Designing a minibinder against fibrillarin-like rRNA/tRNA 2'-O-methyltransferase

The starting design is a 67-residue minibinder that lays its second helix across strands, helices and loops of the target, fibrillarin-like rRNA/tRNA 2'-O-methyltransferase. Every structure and binding effect here is a computed estimate, plausible but unmeasured.

Target sequence: MIKKSKVFEVYEGRMNKLYTVNLIPGKSVYDESLSRQNNIEYREWNAYSSKLAAAILNKCPNIFLRKNDVVLYLGSSTGTTVSHVSDIVGKEGFVFAVDIAPRVMRDLVFNLEARKNVAPVLADGNNFKALREKVSMVDVIYQDIAQKNQVDIFLNSVNTFMKKDGYAIIAVKARSIDVTRKPKQIFNEIREILQRELTIIDFRELEPYQKDHVMFICKRK

Starting design: MKTAEELEKEAKELYQKLKDDDMITFQYHEFIRILEFEYRKGEINEDEKIKELEDFIEFLKEKLKER

Backbone model:
């Protein structure tokens, strides 16, 4: 039986399965399971394919995505997590789905074509002038990119695009920063950098779903 | 004078002739989705929406000529 979880618009079932309510009934995005219960269609949200789902299963009590939120999503890839964010914020919300890679963006456009609350944006996350021409001020920033300077990109994105009362979320893979240092050293360094400019309101290791990954949830000081 | 709806239909028709080009596909979906969002949120008015559509249609016409 699928029931509400503690996280807004996130549902849970047996065997640690997570779900969101399908914004586009009858269509999957990445071949996830679709289940109907009481005339509501749910899409399974796989924590091995989505770092945000992994954080929820690892007891993150709030991901700060709310109905009608406007989201800047940096590193959207083929749209797996974006599609669940699209479900959560709903048809009156919006997601700017940004990726630098044309091939994955083509897949995103195809996979999410029916979702009118998602705009694909092919851009380099370092090019804030180009992004500013397209992206409005947002309620939430979600970043999941593999670039070595990802923390600088994150802080600049917060300064450029985040509303005063917004939230900013970054998923970090240790090996994307430095393959020669221990992951905990990298994460502690990142925490110190983030704490200088932001308030960290939650921190989650993403194992066993994502090895050597963490998620920070932040807000403005 | 064309309405925003007529211009949206014209842009879609031009895009359909160009949708095998990945960059144009990205540009069309980005443009249409952000345009509607900005209009719905009141960040642009109808005249501004019409001007943006006219400019994008000219861009698509130029791309079609390049074939």
């Amino acid at each position: 039986m699928i029931k509400k979880s503690k996280v807004f618009e996130v549902y849970e079932g047996r065997m640690n399965k997570l779900y969101t309510v399908n914004l586009i009934p009858g269509k999957s995005v990445y071949d996830e399971s679709l289940s109907r219960q009481n005339n509501i269609e749910y899409r399974e949200w796989n924590a091995y394919s989505s770092k945000l789902a992994a954080a929820i299963l690892n007891k993150c009590p709030n991901i700060f995505l709310r109905k009608n939120d406007v989201v800047l999503y940096l590193g959207s890839s083929t749209g797996t997590t974006v599609s669940h964010v699209s479900d959560i914020v709903g048809k009156e919300g919006f997601v700017f789905a940004v990726d630098i890679a044309p091939r994955v963006m083509r897949d995103l456009v195809f996979n999410l074509e029916a979702r009118k609350n998602v705009a694909p944006v092919l851009a380099d996350g370092n090019n804030f002038k180009a992004l500013r021409e397209k992206v409005s001020m947002v309620d939430v920033i979600y970043q999941d990119i593999a670039q070595k300077n990802q923390v600088d990109i994150f802080l600049n994105s917060v300064n450029t695009f985040m509303k005063k009362d917004g939230y900013a979320i970054i998923a970090v893979k240790a090996r994307s920063i430095d393959v020669t240092r221990k992951p905990k050293q990298i994460f502690n360094e990142i925490r110190e950098i983030l704490q200088r400019e932001l308030t960290i309101i939650d921190f989650r290791e993403l194992e066993p779903y994502q090895k050597d990954h963490v998620m920070f949830i932040c807000k403005r000081k | 004078m064309k309405t925003a709806e007529e211009l949206e239909k014209e842009a879609k028709e031009l895009y359909q002739k160009l949708k095998d080009d990945d960059m144009i596909t990205f540009q069309y979906h980005e443009f249409i989705r952000i345009l509607e969002f900005e209009y719905r949120k009141g960040e642009i008015n109808e005249d501004e929406k019409i001007k943006e559509l006219e400019d994008f249609i000219e861009f698509l016409k130029e791309k079609l000529k390049e074939r």

Along that helix, binder residues Met23, Phe26, His29, Ile34 and Phe37 meet largely nonpolar surface. Asp22, Glu30 and Arg40 form salt bridges, and Arg33 reaches the target's backbone. Substitutions always refer to the binder and are made on the working design, the best so far.

What does R33K+F37M+R40K do? Arg33 hydrogen-bonds to the backbone of target Glu113, Arg115 and Val118, Phe37 covers target Val70, Phe94 and Phe96, and Arg40 pairs with target Glu92.

Prediction: The calculation strongly disfavors this design and finds no reliable binding pose. The charges survive, so side-chain shape or hydrogen bonding probably matters, though the three effects cannot be separated.

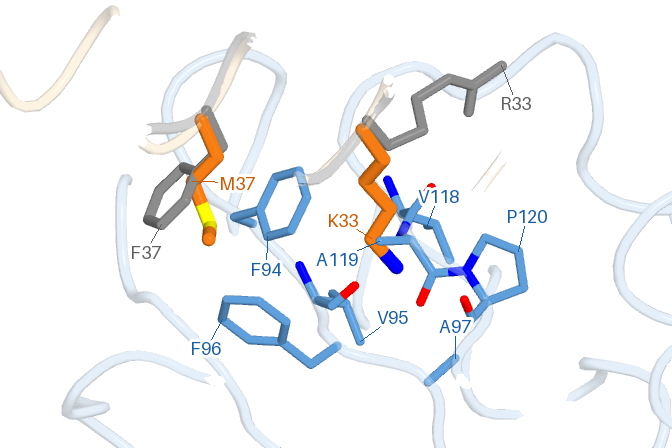
R33K and F37M overlaid on the earlier pose near target Phe94, Phe96 and Val118, with old side chains gray, new ones orange and target residues blue. In every panel, a dashed line is a polar contact in that particular model; the text follows the consensus of the predictions, so the two can differ.

What about E43R, which reverses the charge of a loop residue that only grazes target Ser136?

Prediction: Computed affinity is much lower, and the binder's placement becomes uncertain. So slight a contact does not explain this.

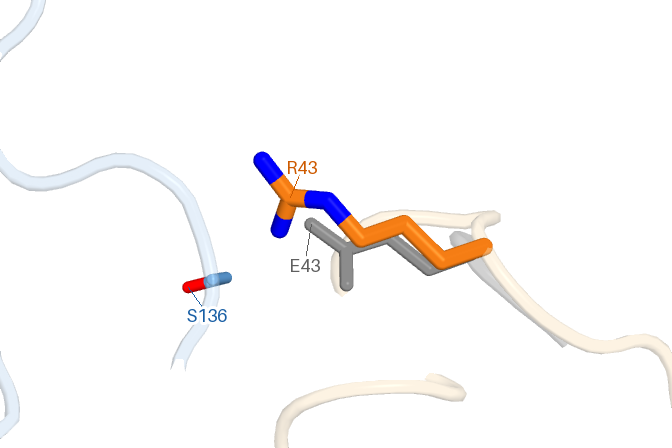
E43R overlaid on the earlier pose, beside target Ser136.

How does H29N+E38W+E43H fare? His29 rests on target Val109 and Pro120, Glu38 has no consistent partner, and Glu43 lies by target Ser136.

Prediction: Modelled affinity is far lower. Asn29 keeps both neighbors, Trp38 brushes target Lys134, and His43 makes no lasting contact. These small differences leave the cause unclear.

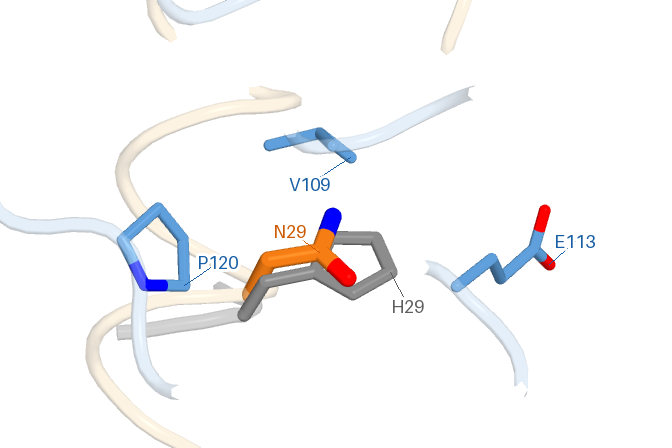
H29N with target Val109, Glu113 and Pro120.

What follows from R40Y, which puts an aromatic ring where arginine forms a salt bridge with target Glu92?

Prediction: This design is strongly disfavored, with no dependable pose. Tyrosine cannot supply the positive charge that the acidic loop residue probably calls for.

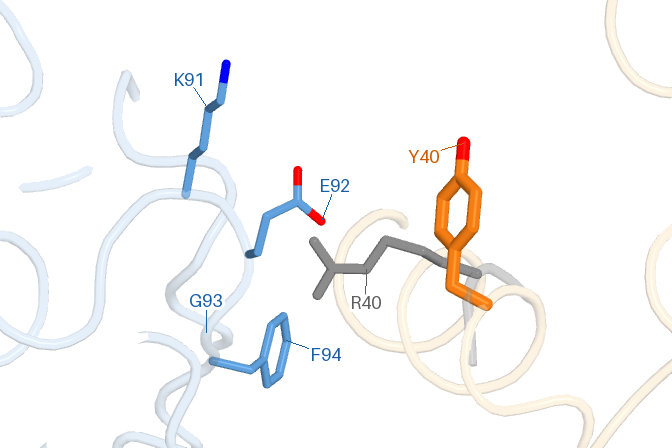
R40Y overlaid on the earlier pose, near target Glu92 and Phe94.

What happens with D22Y+F26W+R40M? Asp22 pairs with target Arg106, Phe26 nestles among target Pro102, Met105, Arg106 and Leu122, and Arg40 pairs with target Glu92.

Prediction: Expected affinity is lower. Tyr22 leans on target Pro102 and Arg106, Trp26 shifts to target Pro120, Val121 and Leu122, and Met40 finds no steady partner. Losing two salt bridges may be the cost, although the bulkier ring could contribute.

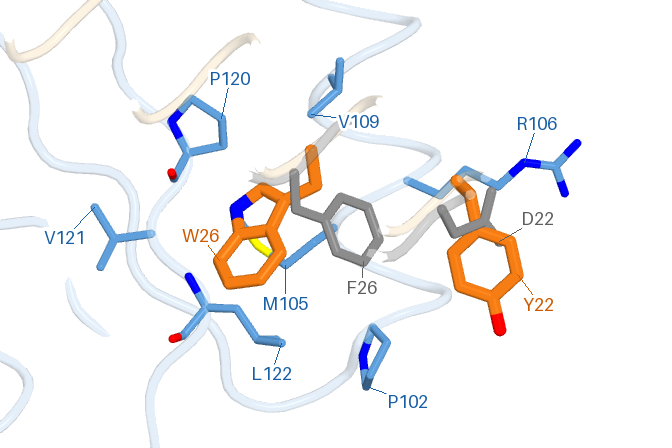
F26W and D22Y with target Pro102, Arg106, Pro120 and Leu122.

How does the target respond to H29E, at the position lying against its Val109 and Pro120?

Prediction: Computed affinity is much lower, and no convincing pose emerges. A carboxylate is probably costly to strip of water against these nonpolar residues, and nearby target Glu113 may repel it.

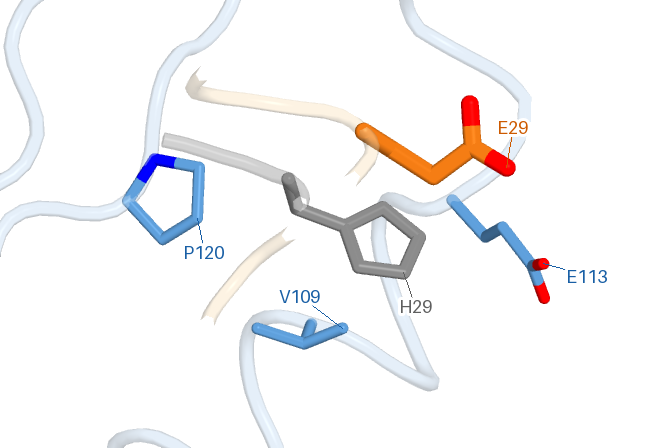
H29E overlaid on the earlier pose, with target Val109, Glu113 and Pro120.

Where does E30V+R40T+E43L lead? Glu30 and Arg40 form salt bridges with target Lys134 and Glu92 respectively, while Glu43 skims target Ser136.

Prediction: The calculation disfavors it. Val30 contacts target Pro120 and Lys134, but neither Thr40 nor Leu43 holds a contact. The missing Glu92 pairing is a plausible cause, though it is not isolated here.

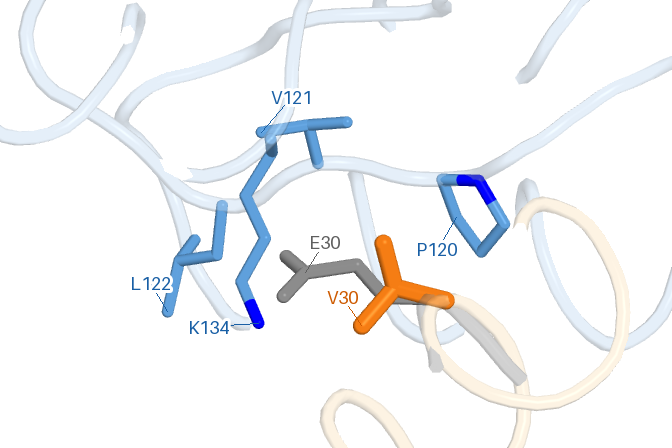
E30V with target Pro120 and Lys134.

What comes of F37R+R40E+K41R? Phe37 sits on target Val70, Phe94 and Phe96, while Arg40 pairs with target Glu92 and Lys41 just reaches it.

Prediction: Modelled affinity is far lower, and the binder cannot be placed reliably. A charge on the nonpolar patch and an acid facing target Glu92 could each be responsible.

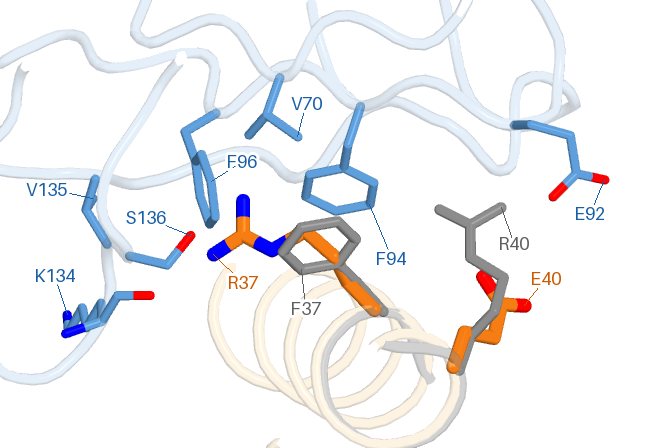
F37R and R40E overlaid on the earlier pose, with target Val70, Glu92, Phe94 and Phe96.

What is the effect of R33F alone? Besides its three backbone partners, Arg33 lies along target Lys116 and Ala119.

Prediction: The substitution is heavily disfavored. Phe33 touches target Phe94, Lys116 and Ala119, and binder Ile34 trades target Lys134 for Phe94. Nonpolar contact apparently cannot replace arginine's hydrogen bonds to the backbone.

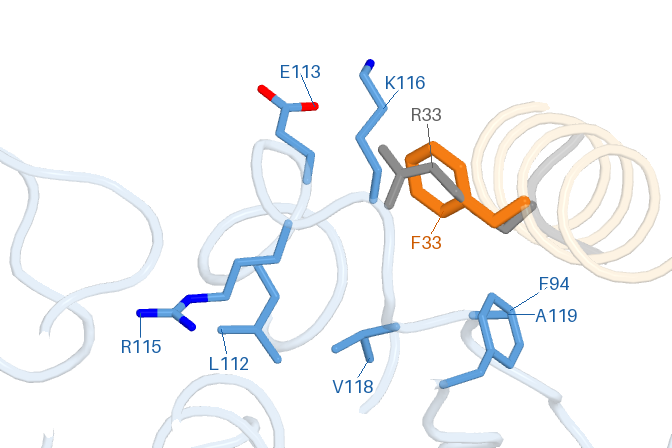
R33F with target Phe94, Glu113, Arg115 and Val118.

And E30A, which shortens the side chain that forms a salt bridge with target Lys134?

Prediction: Computed affinity is higher, and E30A joins the working design. Ala30 lightly touches target Ala119, Pro120 and Lys134, while binder Ile34 gains target Phe94. Partly burying the glutamate may have cost more than its salt bridge returned, or alanine may let the helix settle better.

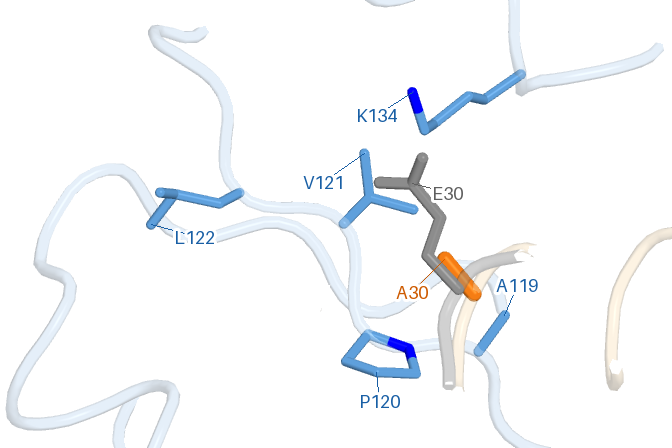
E30A with target Ala119, Pro120 and Lys134.

With Ala30 in place, what does F37H do to the ring covering target Val70, Phe94 and Phe96?

Prediction: Expected affinity is about the same, so the working design keeps Phe37. His37 retains target Val70 and Phe94, suggesting that a smaller, more polar ring suffices.

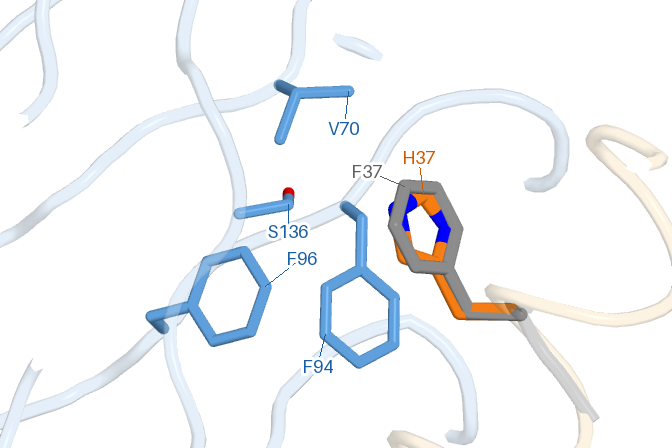
F37H with target Val70, Phe94 and Phe96.

How about F26Y, adding a hydroxyl to a ring that now contacts target Pro102, Met105, Arg106, Val109 and Leu122?

Prediction: The calculation is essentially indifferent, and Phe26 stays. Tyr26 meets target Met105, Pro120, Val121 and Leu122, hydrogen-bonding to the Leu122 backbone. Binder Ala30 gains firmer contact with target Pro120, while Ile34 loses target Phe94. Gains and losses seem to cancel.

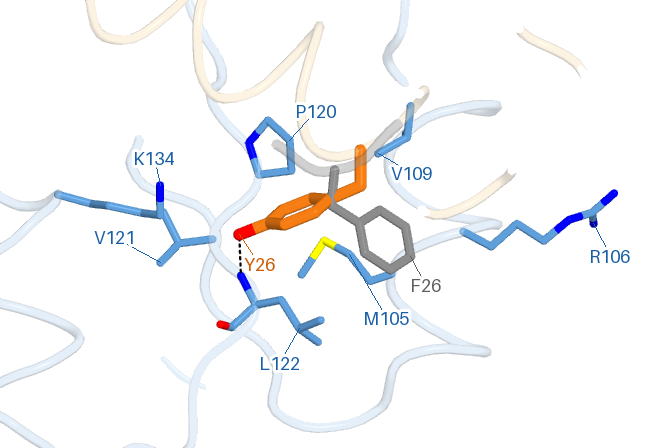
F26Y with target Met105, Pro120, Val121 and Leu122.

What results from R33K+I34L+F37L? Arg33 holds the target backbone, Ile34 contacts target Phe94, Phe96, Ala119 and Lys134, and Phe37 shares those two rings and adds target Val70.

Prediction: Modelled affinity is much lower. Lys33 bonds to the backbone of target Arg115 and Val118 but loses Glu113 and Phe94. Leu34 keeps isoleucine's neighbors, and Leu37 loses target Val70. Lysine's reduced hydrogen bonding is a likely contributor, but the leucines may share the cost.

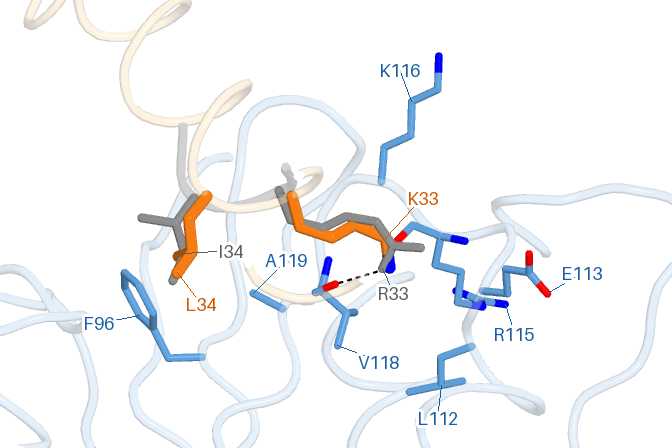
R33K and I34L with target Phe96, Glu113, Arg115 and Val118.

What if I34Q alone replaces the side chain between target Phe94, Phe96, Ala119 and Lys134?

Prediction: The calculation strongly disfavors it. Gln34 hydrogen-bonds to the backbone of target Lys134 but lies against only Phe96. Binder Arg33 loses target Ala119, while Ala30 settles against target Pro120. One hydrogen bond probably cannot repay the lost hydrophobic packing.

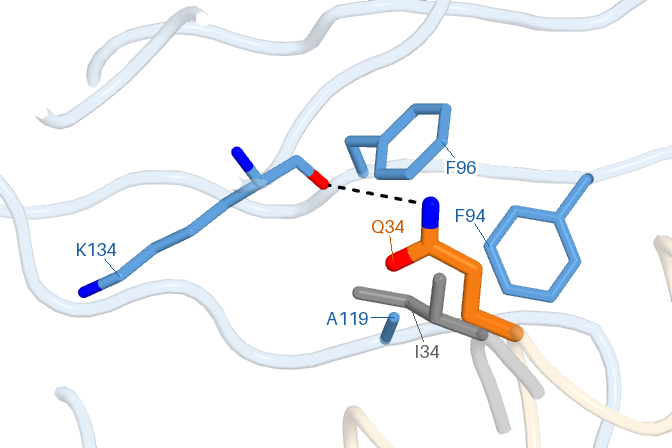
I34Q with target Phe94, Phe96, Ala119 and Lys134.

How does Q27E+F37H+E52R compare? Neither Gln27 on the second helix nor Glu52 on the third steadily touches the target, while Phe37 covers target Val70, Phe94 and Phe96.

Prediction: Computed affinity is higher, and all three substitutions enter the working design. Glu27 forms a salt bridge with target Lys134, His37 contacts only target Phe94, and Arg52 has no regular partner. Since F37H alone is neutral, the new salt bridge is the likeliest explanation, but its effect is not separated from that of E52R.

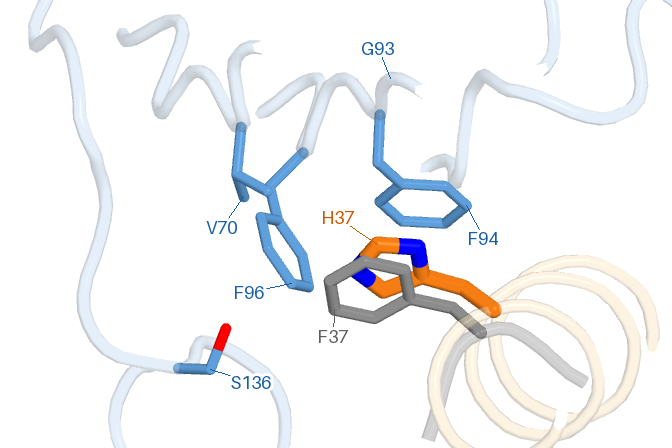
F37H with target Val70, Phe94 and Phe96.

The best design overall is Q27E+E30A+F37H+E52R, with a confidently modelled interface and much higher predicted affinity than the start.

Final design: MKTAEELEKEAKELYQKLKDDDMITFEYHAFIRILEHEYRKGEINEDEKIKRLEDFIEFLKEKLKER

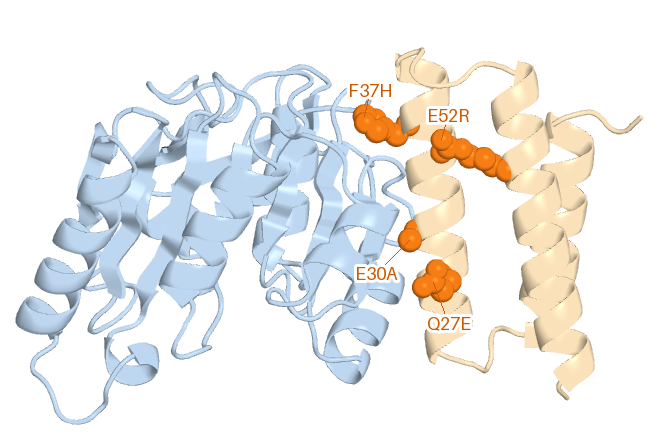
The final complex, with the target pale blue, the binder pale orange and side chains that differ from the start as orange spheres.

The predictions favor a binder helix with arginine at 33 to hydrogen-bond to the target backbone, and hydrophobic isoleucine at 34 against target Phe94 and Phe96. Rings suit the positions on either side: phenylalanine or tyrosine at 26, and phenylalanine or histidine at 37. His29 stays against target Val109 and Pro120, and Met23, never varied, rests on target Leu122.

Around this core, the favored design keeps Asp22 by target Arg106 and Arg40 by target Glu92. It has a small alanine at 30 and reaches target Lys134 with a glutamate at 27. The calculations argue against an acid at 29, phenylalanine at 33, glutamine at 34, tyrosine at 40 and, for reasons the contacts do not reveal, arginine at 43.